The target was a bacterial winged helix-turn-helix transcriptional regulator.

Target sequence: MLDRLFGNRTASRVLLYLRRYGEGYPSGIASTFGLGLRSVQLQLEKLEAEGIIASRMKGRTRVFSWNPSWPLLDELKGLLDRAFDYMDPEEIEKHYMQRTRPRRRGKPVDDQR

Starting antibody Fv, numbered sequentially along each chain: VH: EVQLVQSGAEVKKPGASVKVSCKASGYSFTLLSIHWVRQAPGQGLEWMGRIYPSTGTTNYAQKFQGRVTMTRDTSISTAYMELSRLRSDDTAVYYCARNQFLYWGQGTLVTVSS VL: QSVLTQPPSVSEAPRQRVTISCSGSSSFSSKAEIHWYQQLPGKAPKLLIYYNNKRPAGVSDRFSGSKSGTSASLAISGLQSEDEADYYCAAYDSSLDVEVFGGGTKLTVL

Modelled complex:
Amino acid sequence: MLDRLFGNRTASRVLLYLRRYGEGYPSGIASTFGLGLRSVQLQLEKLEAEGIIASRMKGRTRVFSWNPSWPLLDELKGLLDRAFDYMDPEEIEKHYMQRTRPRRRGKPVDDQR
Amino acid sequence: EVQLVQSGAEVKKPGASVKVSCKASGYSFTLLSIHWVRQAPGQGLEWMGRIYPSTGTTNYAQKFQGRVTMTRDTSISTAYMELSRLRSDDTAVYYCARNQFLYWGQGTLVTVSS
Amino acid sequence: QSVLTQPPSVSEAPRQRVTISCSGSSSFSSKAEIHWYQQLPGKAPKLLIYYNNKRPAGVSDRFSGSKSGTSASLAISGLQSEDEADYYCAAYDSSLDVEVFGGGTKLTVL
């Protein structure tokens, strides 16, 4: 559903990741979904250039999060919330149930109980 | 693990209200909608409505419009269903379930008797 | 009134195969994805099949679902006594934004 709307699966997954986890860094997002790092970087850069997301340095790691000044942000978040309701339950369990942990440099976010 | 734990059984008189709670754990509470489904003794499943915990937005089955209120408290990951102006045919087990119904609460028996 | 119709009961011998049908009006059931639930006595319902034919993790492959037009079926192969339960089909009605459950089917394993 969202893949065709946003033009590709990487774009959809980046947006859903940021909705679920609040923020992300490129290698963490890539490893979560088994995606190419360069593809994730390109989508993050595109979204930042459009003002949808913003980045900051956290140590030597560039971390992306929502831009609260983007005028359609609440509407986009609502769309993404609705998309989770239609998502395959196994995909939710596999990729979107990770618990937040203190980040280690270069390691993916891994939410295990 | 994902769990939905409901409040205990209740006995009510006709005309009263009941409020059933459903505490979610093991996932981000605002990720998915919560449904309420009831089952009268010996009867089938009846969908009552759904709440989106992120916004508090609800949608109710027409049969329950004006009598049901679904709310949530995101600080304690808890959804609520309140049914007012109770009558004897509201006697049922009330379930909460996470969308898409992979996880269900244990059920709450509400008995309405004079 | 229920828009999803199921037979009230079915029965079959152990180790055999049974199907449970689910049908509705053509305008609703032709568009809808069908889900199936098992309810053991005294227990909450359990999701068996979603989106017509997908199984959640932990559900035996003895359970399968299919849909053709306005008619859906749950099939249970290798019947066991623990399969005795009520079975419900369900679908989302996008025109009314509501969930609809079928009336349920009691399965007896003779």
């Amino acid at each position: 559903m969202l893949d065709r709307l946003f033009g590709n699966r990487t774009a959809s997954r980046v947006l859903l990741y940021l909705r679920r986890y609040g923020e992300g860094y490129p290698s963490g997002i890539a490893s979560t979904f088994g995606l190419g790092l360069r593809s994730v970087q390109l989508q993050l850069e595109k979204l930042e250039a459009e003002g949808i997301i913003a980045s900051r340095m956290k140590g030597r790691t560039r971390v992306f999060s929502w831009n609260p000044s983007w005028p359609l942000l609440d509407e986009l978040k609502g769309l993404l919330d609705r998309a989770f309701d239609y998502m395959d339950p196994e995909e939710i369990e596999k990729h979107y149930m990770q618990r937040t942990r203190p980040r280690r440099r270069g390691k993916p976010v891994d939410d295990q109980r | 693990e994902v769990q939905l734990v409901q409040s205990g059984a209740e006995v009510k008189k006709p005309g009263a209200s009941v409020k059933v709670s459903c505490k979610a754990s093991g996932y981000s509470f605002t990720l998915l909608s919560i449904h309420w489904v009831r089952q009268a003794p010996g009867q089938g499943l009846e969908w009552m409505g759904r709440i989106y915990p992120s916004t508090g937005t609800t949608n109710y089955a027409q049969k329950f419009q004006g009598r049901v209120t679904m709310t949530r408290d995101t600080s304690i990951s808890t959804a609520y269903m309140e049914l007012s102006r109770l009558r004897s045919d509201d006697t049922a087990v009330y379930y909460c379930a996470r969308n898409q119904f992979l996880y269900w609460g244990q059920g709450t028996l509400v008995t309405v008797s004079s | 009134q229920s828009v999803l119709t199921q037979p009230p009961s079915v029965s079959e011998a152990p180790r055999q195969r049974v199907t449970i049908s689910c049908s509705g009006s053509s305008s609703f059931s032709s568009k809808a994805e069908i889900h199936w639930y098992q309810q053991l006595p005294g227990k909450a319902p359990k999701l068996l099949i979603y989106y017509n034919n997908k199984r959640p993790a932990g559900v035996s492959d003895r359970f399968s679902g299919s849909k053709s037009g306005t008619s859906a079926s749950l099939a249970i192969s290798g019947l066991q006594s623990e399969d005795e339960a009520d079975y419900y089909c369900a679908a989302y009605d996008s025109s009314l934004d509501v969930e609809v459950f079928g009336g349920g089917t009691k399965l007896t394993v003779l």

All structures and binding effects described here were computed, and experiments would be needed to confirm them.

## Variant 1

Heavy-chain S33T/Y52F/L102I altered S33, which hydrogen-bonded to target D85, Y52, which bonded to and lay against target R82, and L102, which grazed target P89 and E93. The variant was predicted to be strongly deleterious relative to the starting design, the first incumbent. No reliable pose emerged, so neither the lost tyrosine hydroxyl nor the added branching could be singled out.

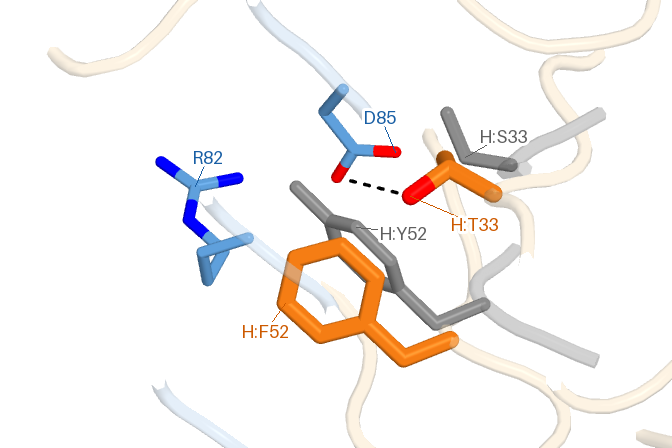
Heavy-chain Y52F and S33T near target R82 and D85, with old side chains gray, new ones orange and target residues blue. Each close-up shows one of several predicted models, with close polar atoms joined by dashes; the description keeps to bonds found in a majority of the models.

## Variant 2

Heavy-chain L31V/R50D/L102I shortened L31, which rested on target R20 and F84, reversed the charge of R50 near target R82, and again changed the peripheral L102. The modelled interaction got weaker. Its geometry was uncertain, and any relief of charge repulsion was apparently insufficient.

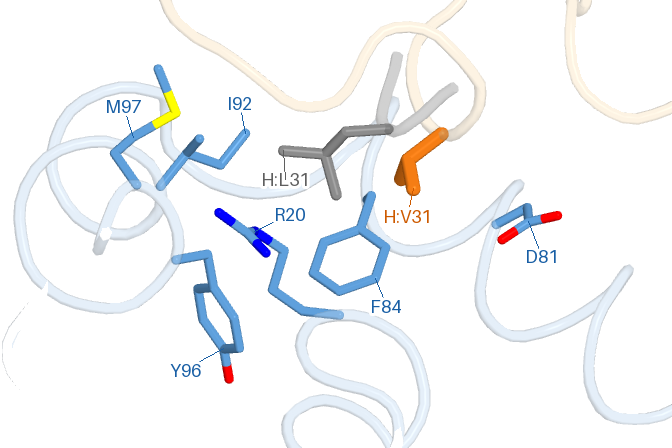
Heavy-chain L31V, laid onto the earlier design's pose, near target R20, F84 and I92.

## Variant 3

Heavy-chain Y52H replaced the CDR-H2 tyrosine that contacted target R82. It was predicted to stabilize the complex and became the incumbent. Histidine lay against target D81 instead, while light-chain Y92 gained a hydrogen bond to target Y86 and light-chain A57 lost one to target E90. The smaller polar ring may have fitted better beside the acidic residue.

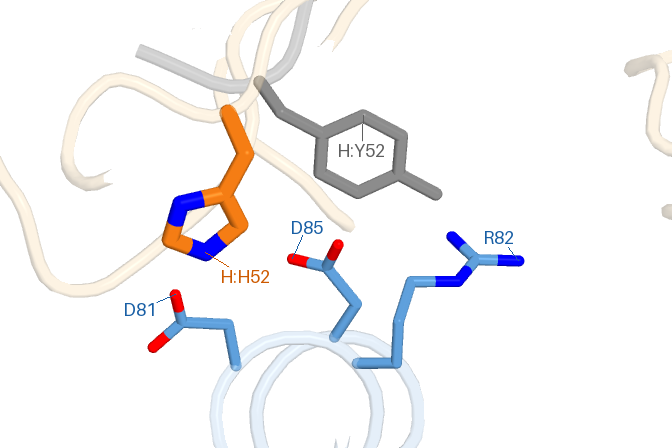
Heavy-chain Y52H beside target D81, R82 and D85.

## Variant 4

Heavy-chain S28D/H52Y/N99L changed S28 on target R20, H52 on target D81, and N99, which hydrogen-bonded to the target's D85 backbone. The combination was predicted to destabilize the complex. D28 formed a salt bridge with R20 and Y52 bonded to R82 and D85, but the pose shifted, L99 found no stable partner, and heavy-chain R98 and Q100 lost contacts. Those losses may have outweighed the new bonds.

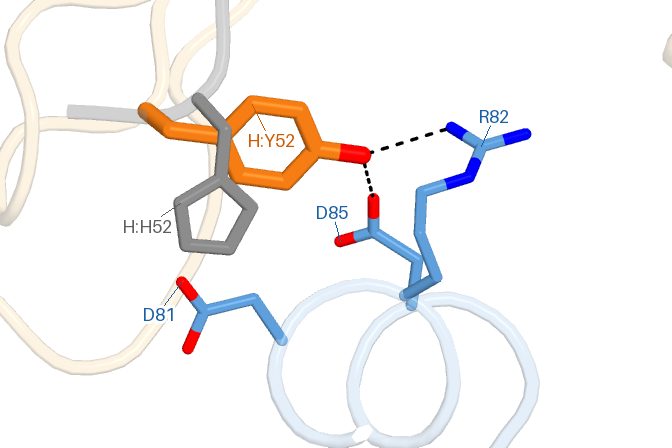
Heavy-chain H52Y beside target D81, R82 and D85.

## Variant 5

Light-chain Y51D/K54R/D97T altered Y51, which hydrogen-bonded to the target's Y86 backbone, and K54 and D97, which formed salt bridges with target D88 and R82, respectively. By the model, this variant was less likely to bind. R54 kept its bridge, but D51 and T97 disengaged, suggesting that the tyrosine's reach or the aspartate's charge mattered.

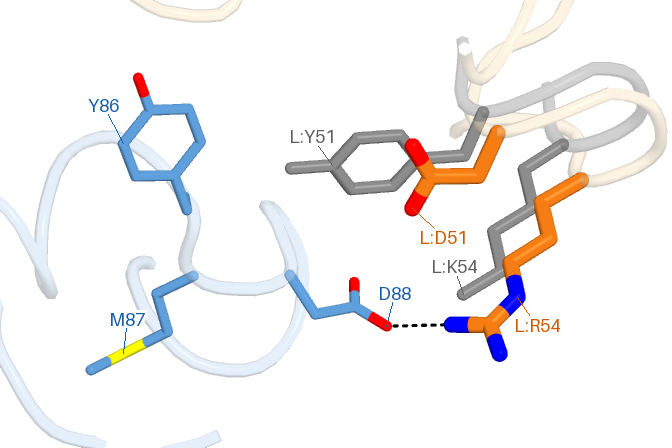
Light-chain K54R and Y51D near target Y86, M87 and D88.

## Variant 6

Heavy-chain N99L, alone this time, removed the CDR-H3 amide that bonded to the target's D85 backbone. It was predicted to be neutral. In a shifted pose, leucine settled against target P89 and I92, while heavy-chain R98 lost its salt bridge with target E93. Hydrophobic packing seemed to offset the polar losses.

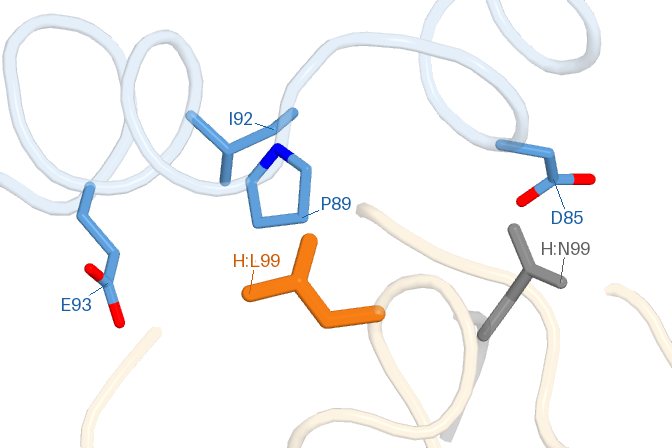
Heavy-chain N99L among target D85, P89, I92 and E93.

## Variant 7

Heavy-chain S28L/R98Y and light-chain Y51N changed residues that contacted target R20, E93 and the Y86 backbone, respectively. The modelled interaction was essentially unchanged. L28 stayed on R20, Y98 only brushed target M97, and N51 hydrogen-bonded to target D88. The E93 salt bridge again appeared replaceable.

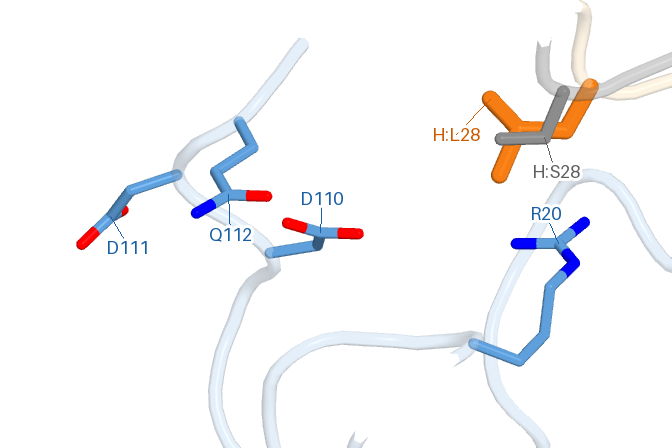
Heavy-chain S28L with target R20, D110, D111 and Q112.

## Variant 8

Heavy-chain S28E/L32N/N99L altered S28 on target R20, L32 on target F84, and N99 at target D85. The set was predicted to be beneficial and became the incumbent. E28 rested on R20 without a salt bridge, N32 contacted F84 and D85, and L99 covered target P89 and I92. Since N99L alone had been neutral, the gain probably required at least one CDR-H1 edit.

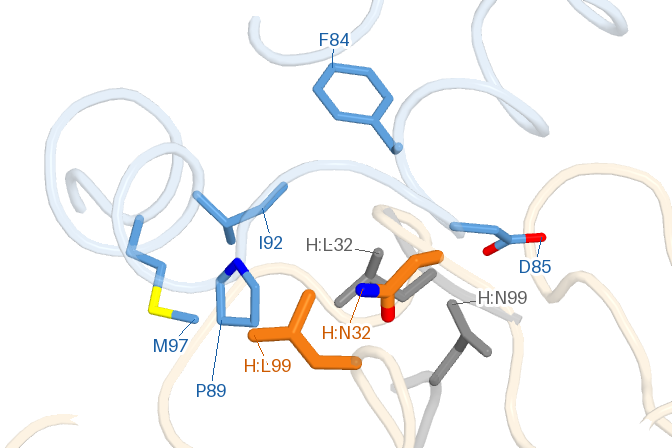
Heavy-chain N99L and L32N near target F84, D85, P89 and I92.

## Variant 9

Light-chain Y92L replaced a CDR-L3 tyrosine that hydrogen-bonded to target R82 and lay against target Y86. Predicted stability stayed about the same. Leucine kept only the Y86 contact, implying that the bond to R82 contributed little.

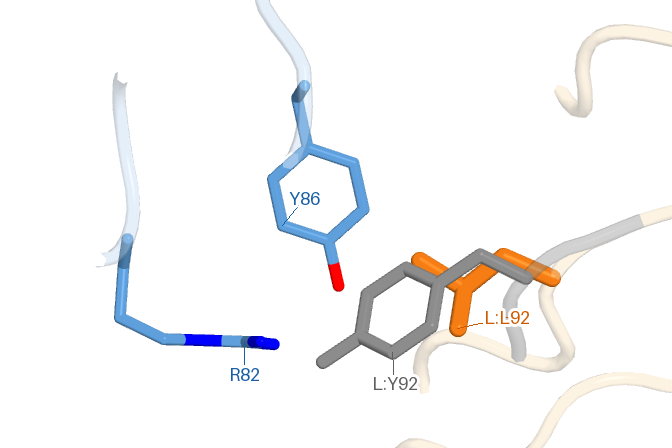
Light-chain Y92L beside target R82 and Y86.

## Variant 10

Heavy-chain Y27I/S33N/L102M changed Y27 on target M97, S33 at target D85, and L102 at the edge of target P89 and E93. The variant was far less likely to bind, by the model, and had no dependable pose. Asparagine may have been too large for the serine's site, although that edit was not isolated.

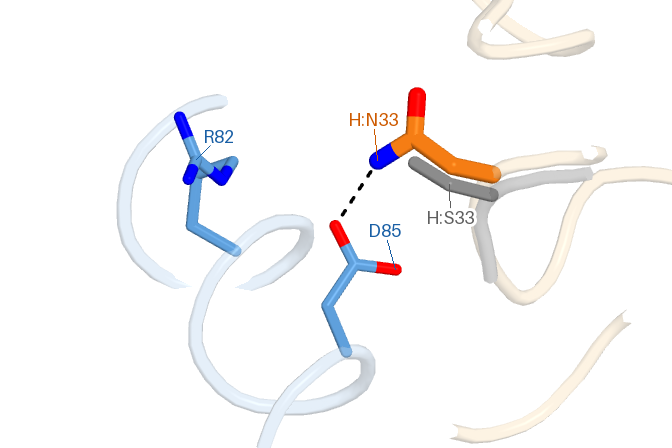
Heavy-chain S33N near target R82 and D85.

## Variant 11

Heavy-chain Y27L/N32P/L102F altered Y27 on target M97, N32 on target F84 and D85, and the loosely engaged L102. These edits were predicted to destabilize the complex severely. L27 retained M97, P32 retained only F84, and F102 met target P89. The contacts hardly explained so large a decline, though proline may have strained CDR-H1.

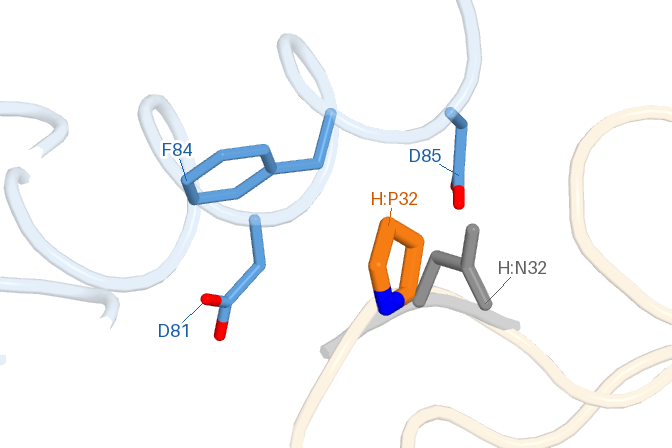
Heavy-chain N32P near target D81, F84 and D85.

## Variant 12

Heavy-chain S33G/Y103F and light-chain Y51M removed hydroxyls from residues that hydrogen-bonded to target D85, E93 and the Y86 backbone, respectively. The modelled interaction got much weaker, and no pose could be trusted. Losing these polar anchors together was a plausible cause.

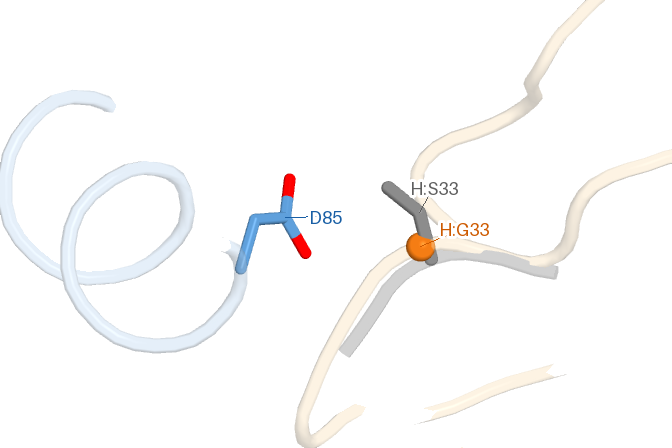
Heavy-chain S33G beside target D85.

## Variant 13

Light-chain S30A changed a CDR-L1 serine with no persistent target contact. The prediction was neutral. Alanine also stayed clear of the target, as expected for a site outside the interface.

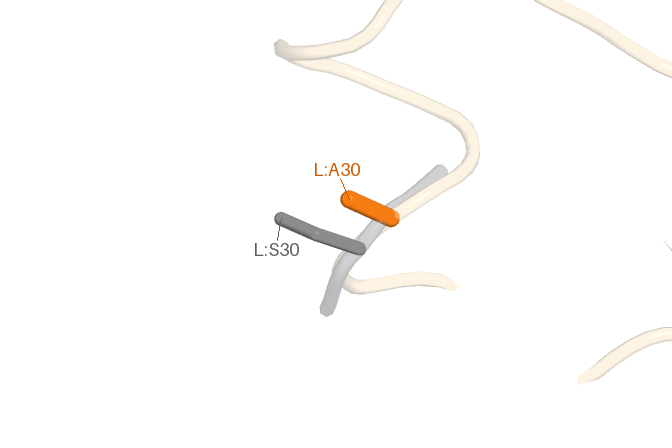
Light-chain S30A, with no target residue close enough to be drawn.

## Variant 14

Heavy-chain H52Y/Q100M and light-chain Y92H altered H52 on target D81, Q100, which bonded to the backbone of target Y86 and M87, and Y92 at target R82 and Y86. The combination was predicted to be neutral. Y52 bonded to R82 and D85, H92 bonded to Y86, and M100 lay across Y86 and P89. Nonpolar contact may have substituted for the glutamine's hydrogen bonds.

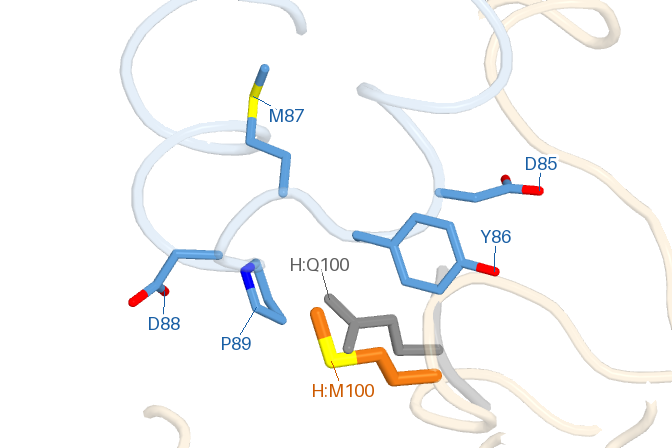
Heavy-chain Q100M near target Y86, M87 and P89.

## Variant 15

Heavy-chain H52Y/Q100S/L102E changed H52 on target D81, Q100 at target Y86 and M87, and L102 near target P89 and E93. It was predicted to be highly deleterious. With no credible pose, the cause remained uncertain, but serine offered little packing surface and glutamate could have repelled E93.

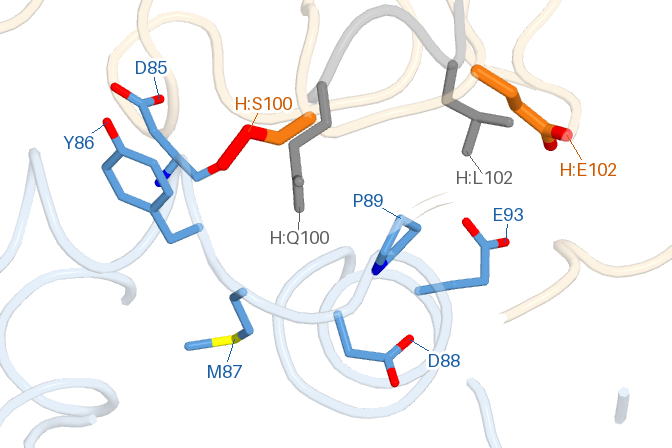
Heavy-chain Q100S and L102E near target Y86, P89 and E93.

## Variant 16

Light-chain Y51S shortened the CDR-L2 residue that hydrogen-bonded to the target's Y86 backbone. The edit was predicted to destabilize the complex. Serine only grazed target D88, and neighbouring light-chain Y50 lost its bond to that residue. Serine was probably too short to reach the backbone or, like the earlier asparagine, to bond to D88 instead.

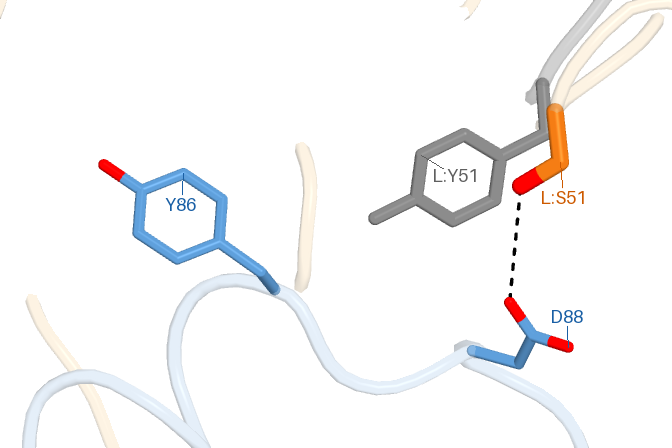
Light-chain Y51S near target Y86 and D88.

## Variant 17

Heavy-chain Q100L and light-chain I34V/P56L changed the glutamine at target Y86 and M87 and two residues without lasting target contacts. The modelled interaction got stronger, and this variant became the incumbent. L100 packed against target Y86 and P89, while V34 and L56 remained unengaged. Heavy-chain N32 gained a bond to the target's F84 backbone, and light-chain E99 gained one to Y86. Hydrophobic packing was a likely contributor, but indirect light-chain effects could not be excluded.

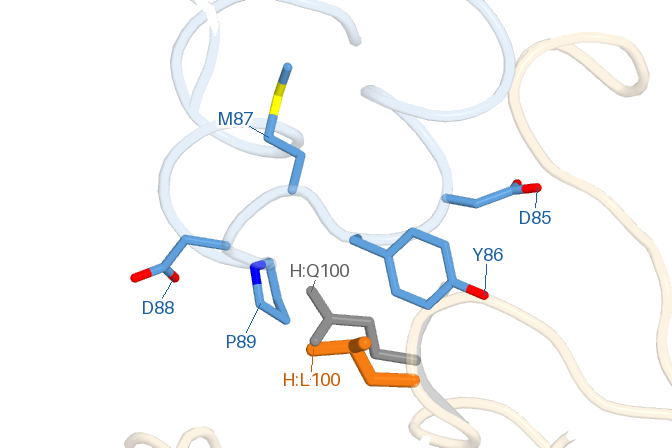
Heavy-chain Q100L near target Y86, M87 and P89.

## Variant 18

Heavy-chain N32L/H52Y/L99G altered N32 at the target's F84 backbone, H52 on target D81, and L99 on target P89 and I92. By the model, binding became much less likely. L32 contacted F84 and I92, and Y52 bonded to target R82 and D85, but G99 only skimmed D85 and heavy-chain L100 left target Y86. Loss of CDR-H3 packing may have dominated.

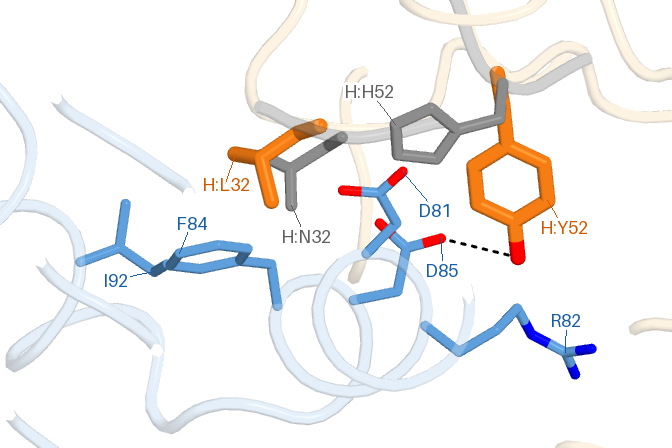
Heavy-chain H52Y and N32L near target D81, R82, F84, D85 and I92.

## What the predictions favored

Variant 17 was the best design overall, with a confidently modelled interface and far better predicted binding than the start. It carried heavy-chain S28E/L32N/Y52H/N99L/Q100L and light-chain I34V/P56L.

Final sequences: VH: EVQLVQSGAEVKKPGASVKVSCKASGYEFTLNSIHWVRQAPGQGLEWMGRIHPSTGTTNYAQKFQGRVTMTRDTSISTAYMELSRLRSDDTAVYYCARLLFLYWGQGTLVTVSS VL: QSVLTQPPSVSEAPRQRVTISCSGSSSFSSKAEVHWYQQLPGKAPKLLIYYNNKRLAGVSDRFSGSKSGTSASLAISGLQSEDEADYYCAAYDSSLDVEVFGGGTKLTVL

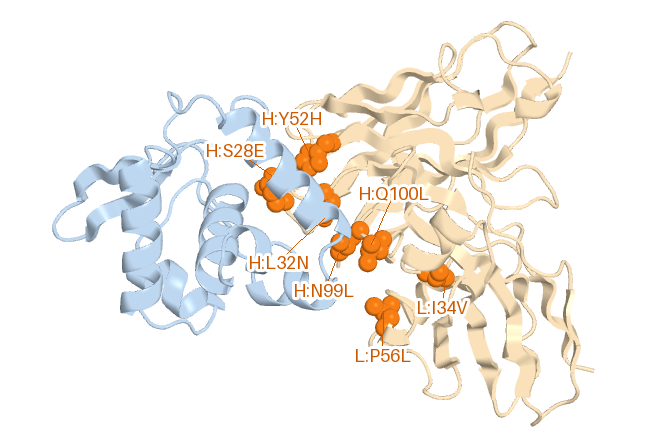
The final complex, with the target pale blue, the binder pale orange and side chains that differ from the start as orange spheres.

The predictions favored nonpolar side chains over target F84, Y86, P89 and I92, supplied by heavy-chain leucines 31, 99, 100 and 102. Around them lay polar partners: heavy-chain N32 for the F84 backbone, heavy-chain S33 for D85, light-chain Y51 for the Y86 backbone, light-chain Y50 and K54 for D88, and light-chain D97 for R82. The clearest single-edit evidence supported histidine over tyrosine at heavy-chain 52, beside target D81, and tyrosine over serine at light-chain 51. Light-chain 92 needed only to cover target Y86, and the salt bridge to target E93 appeared dispensable.

Every variant that changed heavy-chain S33 or L102 was predicted to be deleterious, as were those with proline at heavy-chain 32 or glycine at heavy-chain 99. Although none of these edits was tested alone, the predictions favored avoiding them, and preserving close packing over simply adding hydrogen bonds.